Mutational analysis of a minibinder against a PPOX class F420-dependent oxidoreductase

The target is a PPOX class F420-dependent oxidoreductase from the Terrabacteria group.

Target sequence: MTSTIPDSVREFLATGPLAHVVTLAPEGTPHVSLAWAGCDGDDLVFATFYPDQHKIRNLRRDPRVTVSFQANEHTGQGLHPYLVVSGRAAIVDGGALPLMDRLSEHYIGPGQQFPMRNVPDRAVIRVAVDRIYGVGPWRSEEVG

Starting binder: GLEAVLEALRPMGDLEDVVRLYIKLVDNGSEERAIRLVKSLLHVVFDVEDVEKEMKKVRKKMQ

Predicted starting complex, target first:
Amino acid sequence: MTSTIPDSVREFLATGPLAHVVTLAPEGTPHVSLAWAGCDGDDLVFATFYPDQHKIRNLRRDPRVTVSFQANEHTGQGLHPYLVVSGRAAIVDGGALPLMDRLSEHYIGPGQQFPMRNVPDRAVIRVAVDRIYGVGPWRSEEVG
Amino acid sequence: GLEAVLEALRPMGDLEDVVRLYIKLVDNGSEERAIRLVKSLLHVVFDVEDVEKEMKKVRKKMQ
Repeated sequence: MTSTIPDSVREFLATGPLAHVVTLAPEGTPHVSLAWAGCDGDDLVFATFYPDQHKIRNLRRDPRVTVSFQANEHTGQGLHPYLVVSGRAAIVDGGALPLMDRLSEHYIGPGQQFPMRNVPDRAVIRVAVDRIYGVGPWRSEEVG
Repeated sequence: GLEAVLEALRPMGDLEDVVRLYIKLVDNGSEERAIRLVKSLLHVVFDVEDVEKEMKKVRKKMQ
């Protein structure tokens, strides 16, 4: 593993901030997709369901990925916490729906499953984290 | 409304569970929250470009 994910970052991710996943298209331009994301060990993980989605095609060619999060609520000082994670992705076939069920606790609410039960179970994307930076409830030595 | 959009999006995938969730949330008193959650679900499952393409077709038909 290239980096450890601090506990304060894990707590932030458990609040269900929407992930903005940036991958590189064939022409070198950024493509942005949306996802629910969480931790699995020291990896950042998110699911994909369909084989022809842009992020899957892009990551197979170029594994570089950057994921941006913004908190759902601002601080009392008028700023929303934010987090940016960059790293390298590995595509692991299967496991998408179980991951989304786990993440539904954070994004929908306690005791909720992912509502779409018949989606294809395409893959889990595992990001080996290279860098984490942002402004939030963490100490500066934990996140840049 | 959103029911018409969800019907138009059926070719993208099985949306029966999403329709049921929408109705449940509206019955609990928050159509605005229901719309936001359903749109967010569609955008995390499908590519945003594909969802927006189908929604443009629906808006044209509703004119």

All structures and changes in binding described here are computed predictions, and none has been measured.

1. The starting design is the first parent and receives V19T+F46P+D47G. Binder F46 rests against target Y50 and M116, D47 contacts target Q53 and hydrogen-bonds to the H54 backbone, and V19 has no stable partner. The variant scores far below the parent. No reliable complex is predicted, possibly because proline and glycine together disorder the end of the binder's third helix.

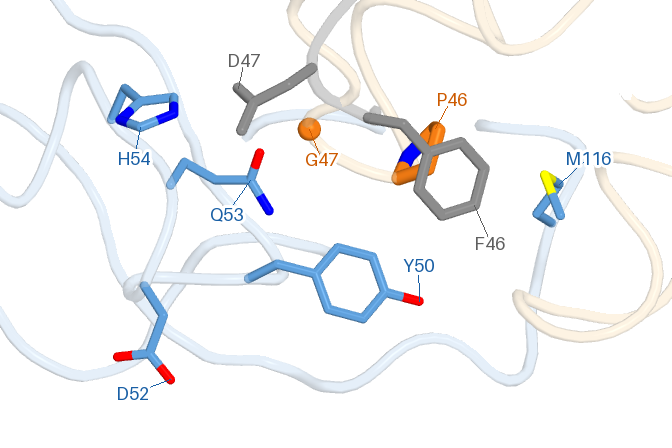
D47G and F46P near target Y50, Q53, H54 and M116, with old side chains gray, new ones orange and target residues blue. In every panel, a dashed line is a polar contact in that particular model; a bond that most other predictions lack is treated as absent in the text.

2. In D14M+V18I+E49S, binder D14 grazes target M116 and N118, V18 leans on M116, and E49 hydrogen-bonds to target H31. These mutations are expected to reduce affinity. The variant cannot be placed with confidence, so contacts offer no explanation.

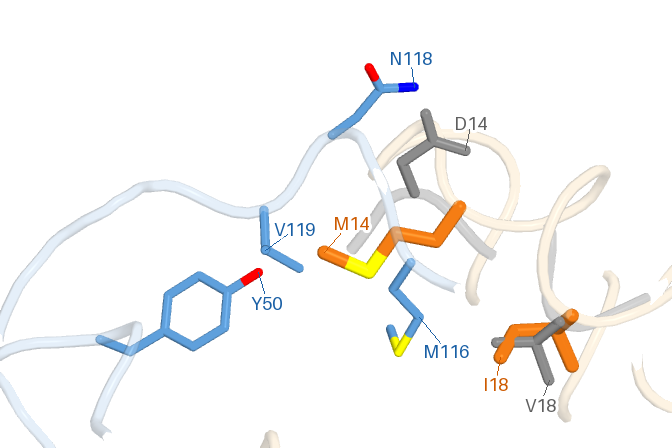
D14M and V18I beside target M116, N118 and V119.

3. D17Y+L37K+E49L replaces binder D17, which contacts target M116 and R117, together with the unengaged L37 and with E49, the partner of target H31. Predicted affinity is essentially unchanged, and the parent stays. Y17 finds no partner, while K37 and L49 only brush the target. The binder shifts so that its first helix meets target P115 to R117, which may offset the lost contacts.

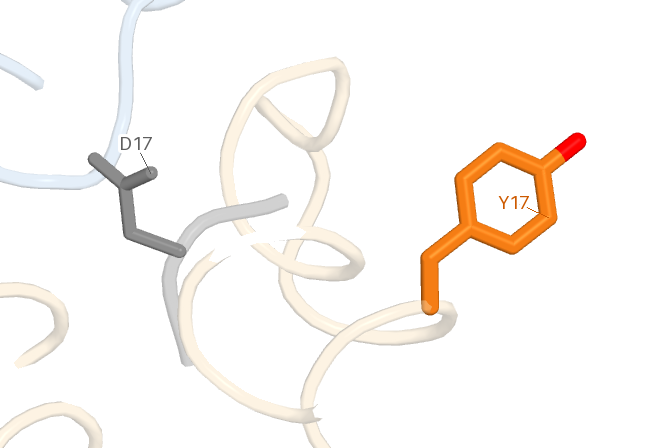
D17Y, with the old binder laid onto the new pose and no target residue near enough to draw.

4. G13V+L41Y+D47N alters binder G13, which skims target Y50, L41, which sits against target W36, F114 and P115, and D47, beside target Q53 and H54. The variant scores level with the parent and is not kept. In a shifted pose, V13 reaches target Y50 and N118, Y41 trades target W36 for M116, and N47 hydrogen-bonds to target K55 and the L34 backbone. Bonds lost elsewhere seem to balance these gains.

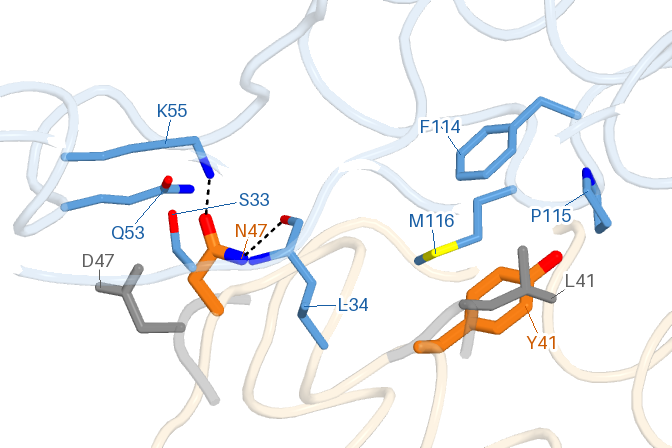
D47N and L41Y with target L34, Q53, K55 and F114 to M116.

5. S40Q+H43F changes the binder's third helix, where S40 has no lasting contact and H43 lies against target L34. The pair is expected to enhance affinity, and the variant becomes the parent. Q40 touches target L18 and hydrogen-bonds to W36, F43 stays on L34, and binder R33 and L37 now engage target I108. Glutamine plausibly spans a gap that serine cannot, and phenylalanine suits a nonpolar neighbor, but neither is tested alone.

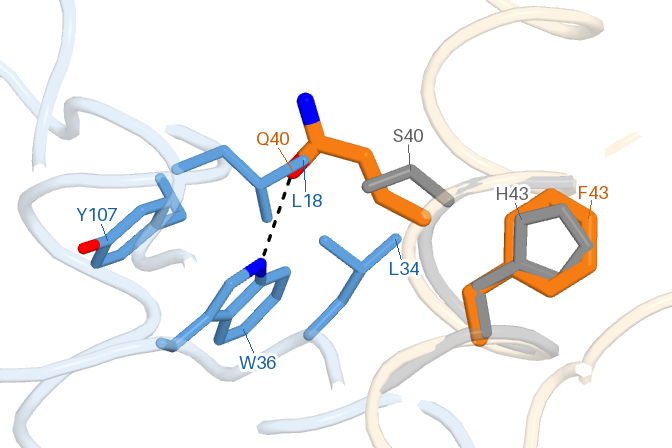
S40Q and H43F among target L18, L34, W36 and Y107.

6. D17G+L41Y removes the binder aspartate that touches target P115 and bonds to the R117 backbone, and enlarges the leucine on target W36, F114 and P115. The result scores below the parent. Y41 keeps those partners, but G17 has none, and the binder shifts and loses its contacts with target I108. Glycine may loosen the second helix, or tyrosine may be too bulky.

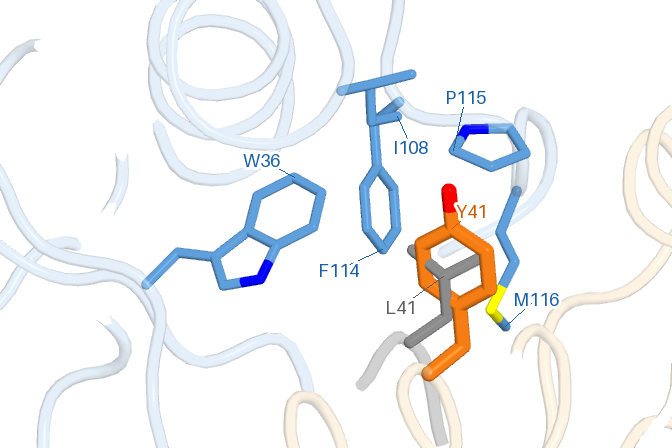
L41Y with target W36, I108, F114 and P115.

7. Of the binder residues changed by L6K+F46L+K53E, only F46 has a steady partner, target Y50. A large reduction in affinity is expected. No dependable pose emerges, and the charge changes could disturb the binder's own helices, so the loss cannot be assigned to position 46.

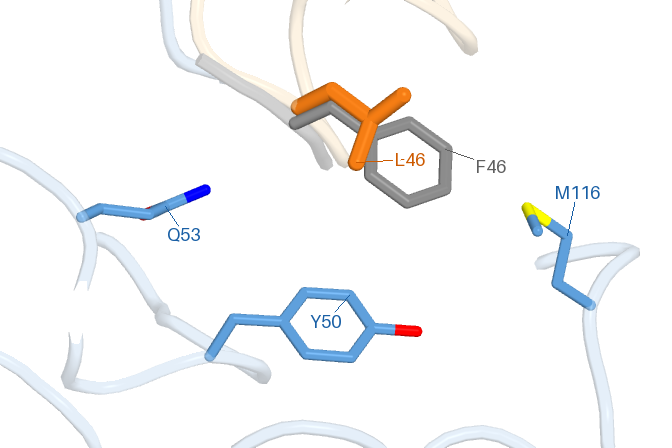
F46L beside target Y50, Q53 and M116.

8. F43Q+F46P+D47G replaces binder F43 on target L34, F46 on target Y50, and D47 on target Q53 and H54. This variant scores far below the parent. Its placement is uncertain, as in trial 1, again suggesting that the proline and glycine pair disrupts the helix end, although polar Q43 may add to the cost.

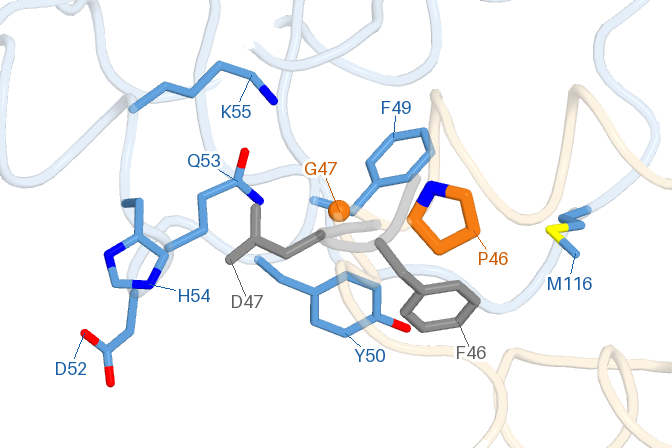
F46P and D47G near target F49, Y50, Q53 and H54.

9. G1S+L2F+F46L combines changes at two binder positions that lack stable contacts with a change to the phenylalanine on target Y50. It is expected to enhance affinity greatly, and all three mutations are carried forward. L46 keeps the Y50 contact, while S1 and F2 remain unengaged. Binder L9 now meets target M116, and the backbones of binder P11 and M12 bond to target N118 and R117. The smaller leucine may let this loop settle, though trial 7 shows that F46L does not ensure a gain.

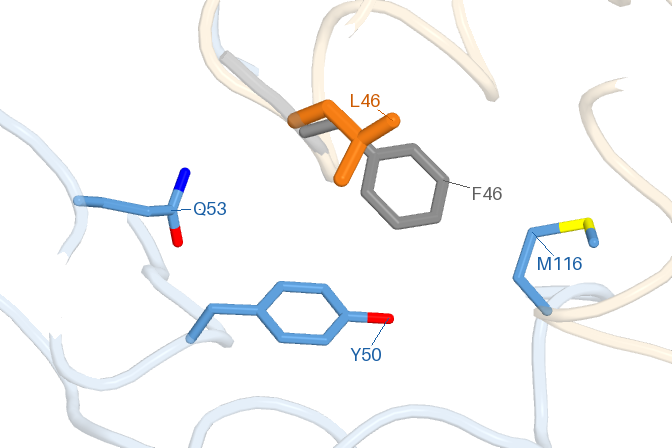
F46L with target Y50, Q53 and M116.

10. In G13H+V44K+D47N, binder G13 grazes target M116 to N118, and V44 nestles among target A35, W36, M100 and F114. Binder D47 bonds to target Q53 and H54 and forms a salt bridge with K55. The combination is expected to reduce affinity. H13 and N47 both find hydrogen bonds, but the pose moves and binder M12 loses its backbone pairing. K44 lies among target L18, L34, A35 and W36, probably a poor setting for a charge.

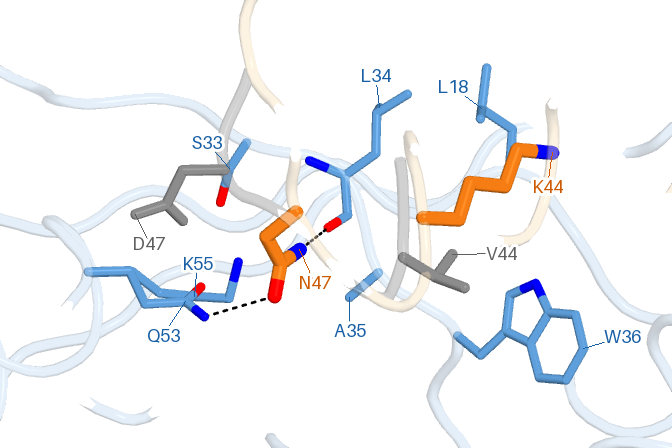
V44K and D47N with target L18, L34, A35, W36, Q53 and K55.

11. M12L+L41Y alters binder M12, which touches target M116 and V119 and pairs with the R117 and N118 backbone, and L41, seated on target W36 and F114 to M116. The variant scores well below the parent, by a large margin. L12 makes only glancing contact, and Y41 retains just M116. Every tyrosine variant at position 41 shifts the pose, which suggests an awkward fit, though losing the flexible methionine may matter as much.

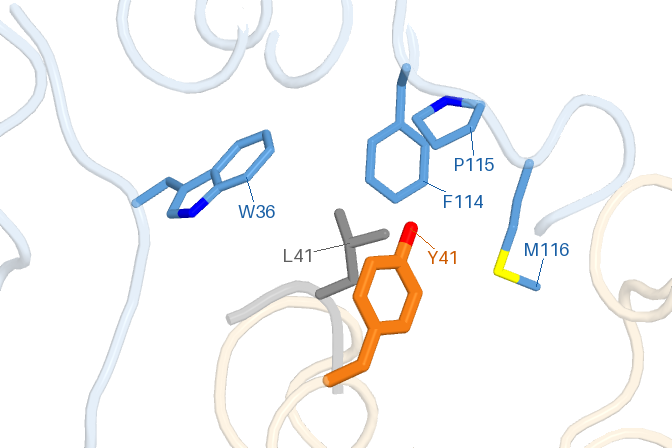
L41Y beside target W36, F114, P115 and M116.

12. M12D+V45L+L46S changes the same binder methionine, along with V45, which contacts target F49, Y50, Q53, F114 and M116, and L46, on target Y50. Affinity is expected to fall sharply. D12 and S46 scarcely reach the target, and L45 loses Y50 and the backbone bond to Q53. Short polar side chains probably cover this largely nonpolar surface poorly.

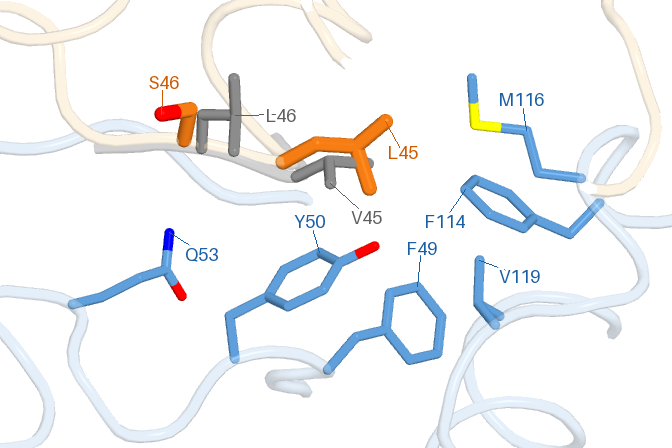
V45L and L46S among target F49, Y50, F114 and M116.

13. I35K+F43L+L46P replaces binder I35, which has no regular target partner, F43 on target L34, and L46 on target Y50. It scores far below the parent. As with every proline variant at position 46, no trustworthy pose results, consistent with a distorted helix, although the other mutations may contribute.

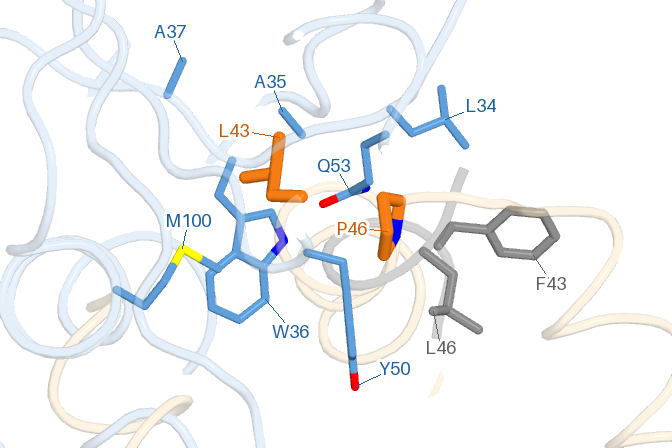
L46P and F43L, laid onto the earlier design's pose, near target L34, W36 and Y50.

14. L9S+K24S+L41W affects binder L9 on target M116, K24 at the fringe of target Q112, and L41 on target W36 and F114 to M116. These changes are expected to reduce affinity greatly. S9 loses M116, and W41 reaches target I108 but gives up F114 and M116 as the binder moves. The likely cost is poorer packing around M116 from both helices.

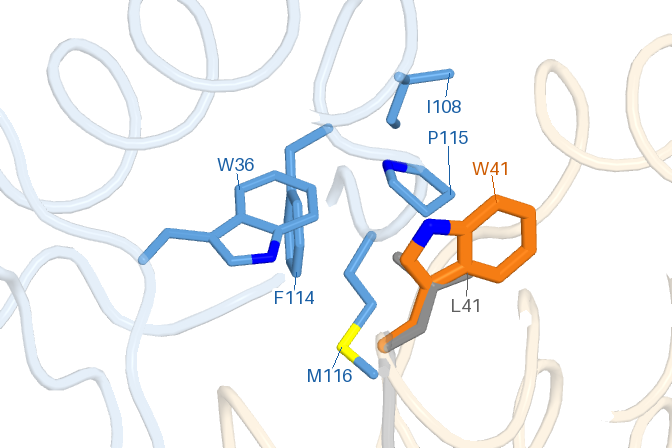
L41W with target W36, I108 and F114 to M116.

15. G13N+E31S+D47R changes binder G13, loosely against target M116 to N118, the unengaged E31, and D47, bonded to target Q53, H54 and K55. The variant scores above the parent and replaces it. N13 hydrogen-bonds to target Y50 and N118 and touches V119, while R47 lies along target Y50 and Q53 and forms a salt bridge with D52. The pose shifts, bringing binder F2 onto target I108 and binder L6 and L9 onto P115. Together these gains appear to outweigh the contacts that binder M12 loses.

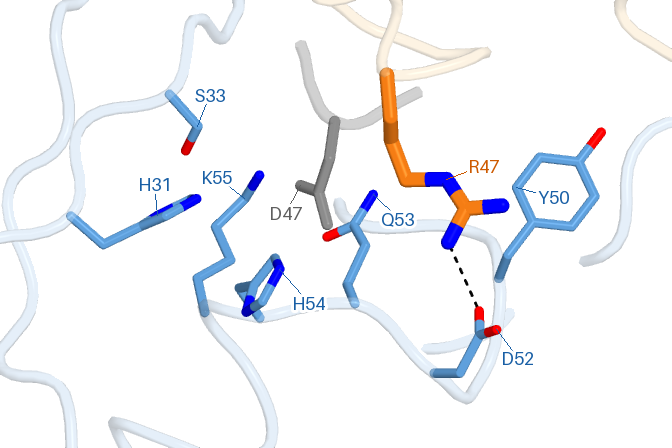
D47R near target Y50, D52, Q53, H54 and K55.

16. L6F+M12R replaces binder L6, on target P115, and M12, now only lightly against target M116, N118 and V119. A large drop in affinity is predicted. F6 adds target I108 and Q112, and R12 has no stable partner, so the contacts explain little. The ring may crowd the binder's helices, or arginine may be unwelcome near target R117.

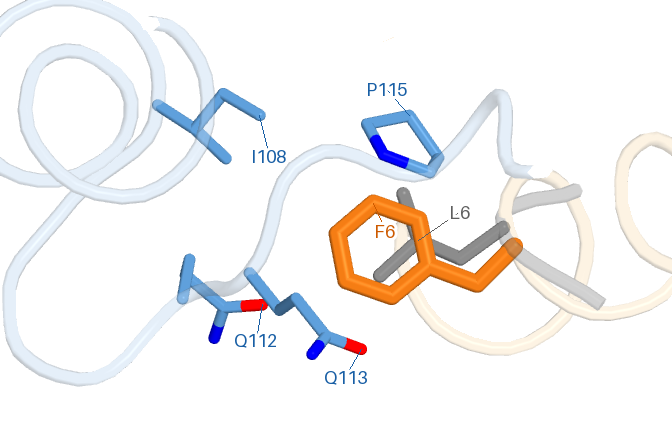
L6F beside target I108, Q112, Q113 and P115.

17. N13W+L46V replaces the binder asparagine that engages target Y50, N118 and V119, and the leucine now resting on target M116. The pair scores far below the parent. W13 keeps only its backbone bond to Y50, and V46 leaves M116 and merely grazes Y50. Tryptophan apparently cannot stand in for the small amide, and valine may be too short.

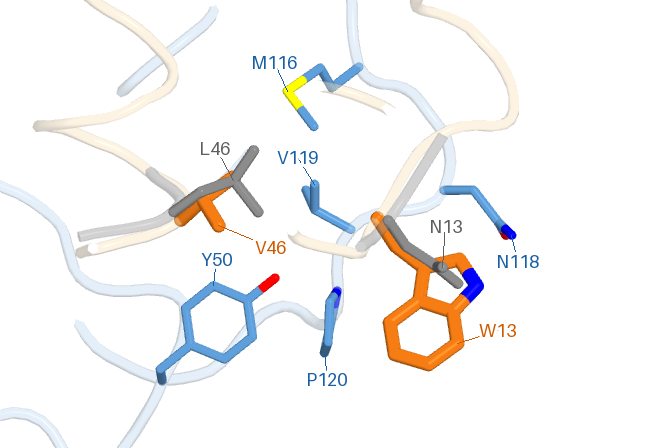
N13W and L46V with target Y50, M116, N118 and V119.

The best design is that of trial 15, which carries G1S+L2F+G13N+E31S+S40Q+H43F+F46L+D47R. It scores far above the starting design, and its interface is predicted with confidence.

Final binder: SFEAVLEALRPMNDLEDVVRLYIKLVDNGSSERAIRLVKQLLFVVLRVEDVEKEMKKVRKKMQ

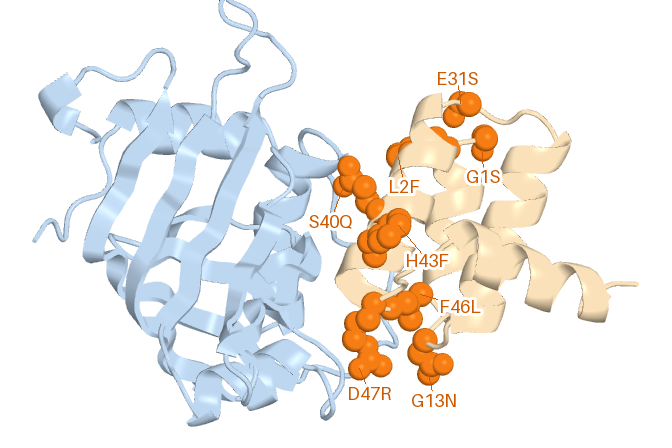
The final complex, with the target pale blue, the binder pale orange and side chains that differ from the start as orange spheres.

The predictions favor a nonpolar face on the binder's third helix. Binder L37, L41, V44, V45 and L46 supply modestly sized aliphatic side chains to target W36, F49, I108, F114 and M116, while binder F43 covers target L34. The first helix extends this surface, with F2, L6 and L9 on target I108, P115 and M116.

Around that core, the predictions favor polar residues that reach specific partners: glutamine at binder position 40 for target W36, asparagine at 13 for the target N118 backbone, and arginine at 47 for target D52. The backbone of binder R10 and P11 adds bonds to target R117 and N118. Because mutations always come in groups, these individual preferences are inferences.

The predictions argue against proline or a short side chain at binder position 46, glycine at 47 beside that proline, lysine at 44, and large aromatic rings at 13 or 41. They also favor keeping binder M12, since every variant that replaces it scores far below its parent, even where its contacts are faint.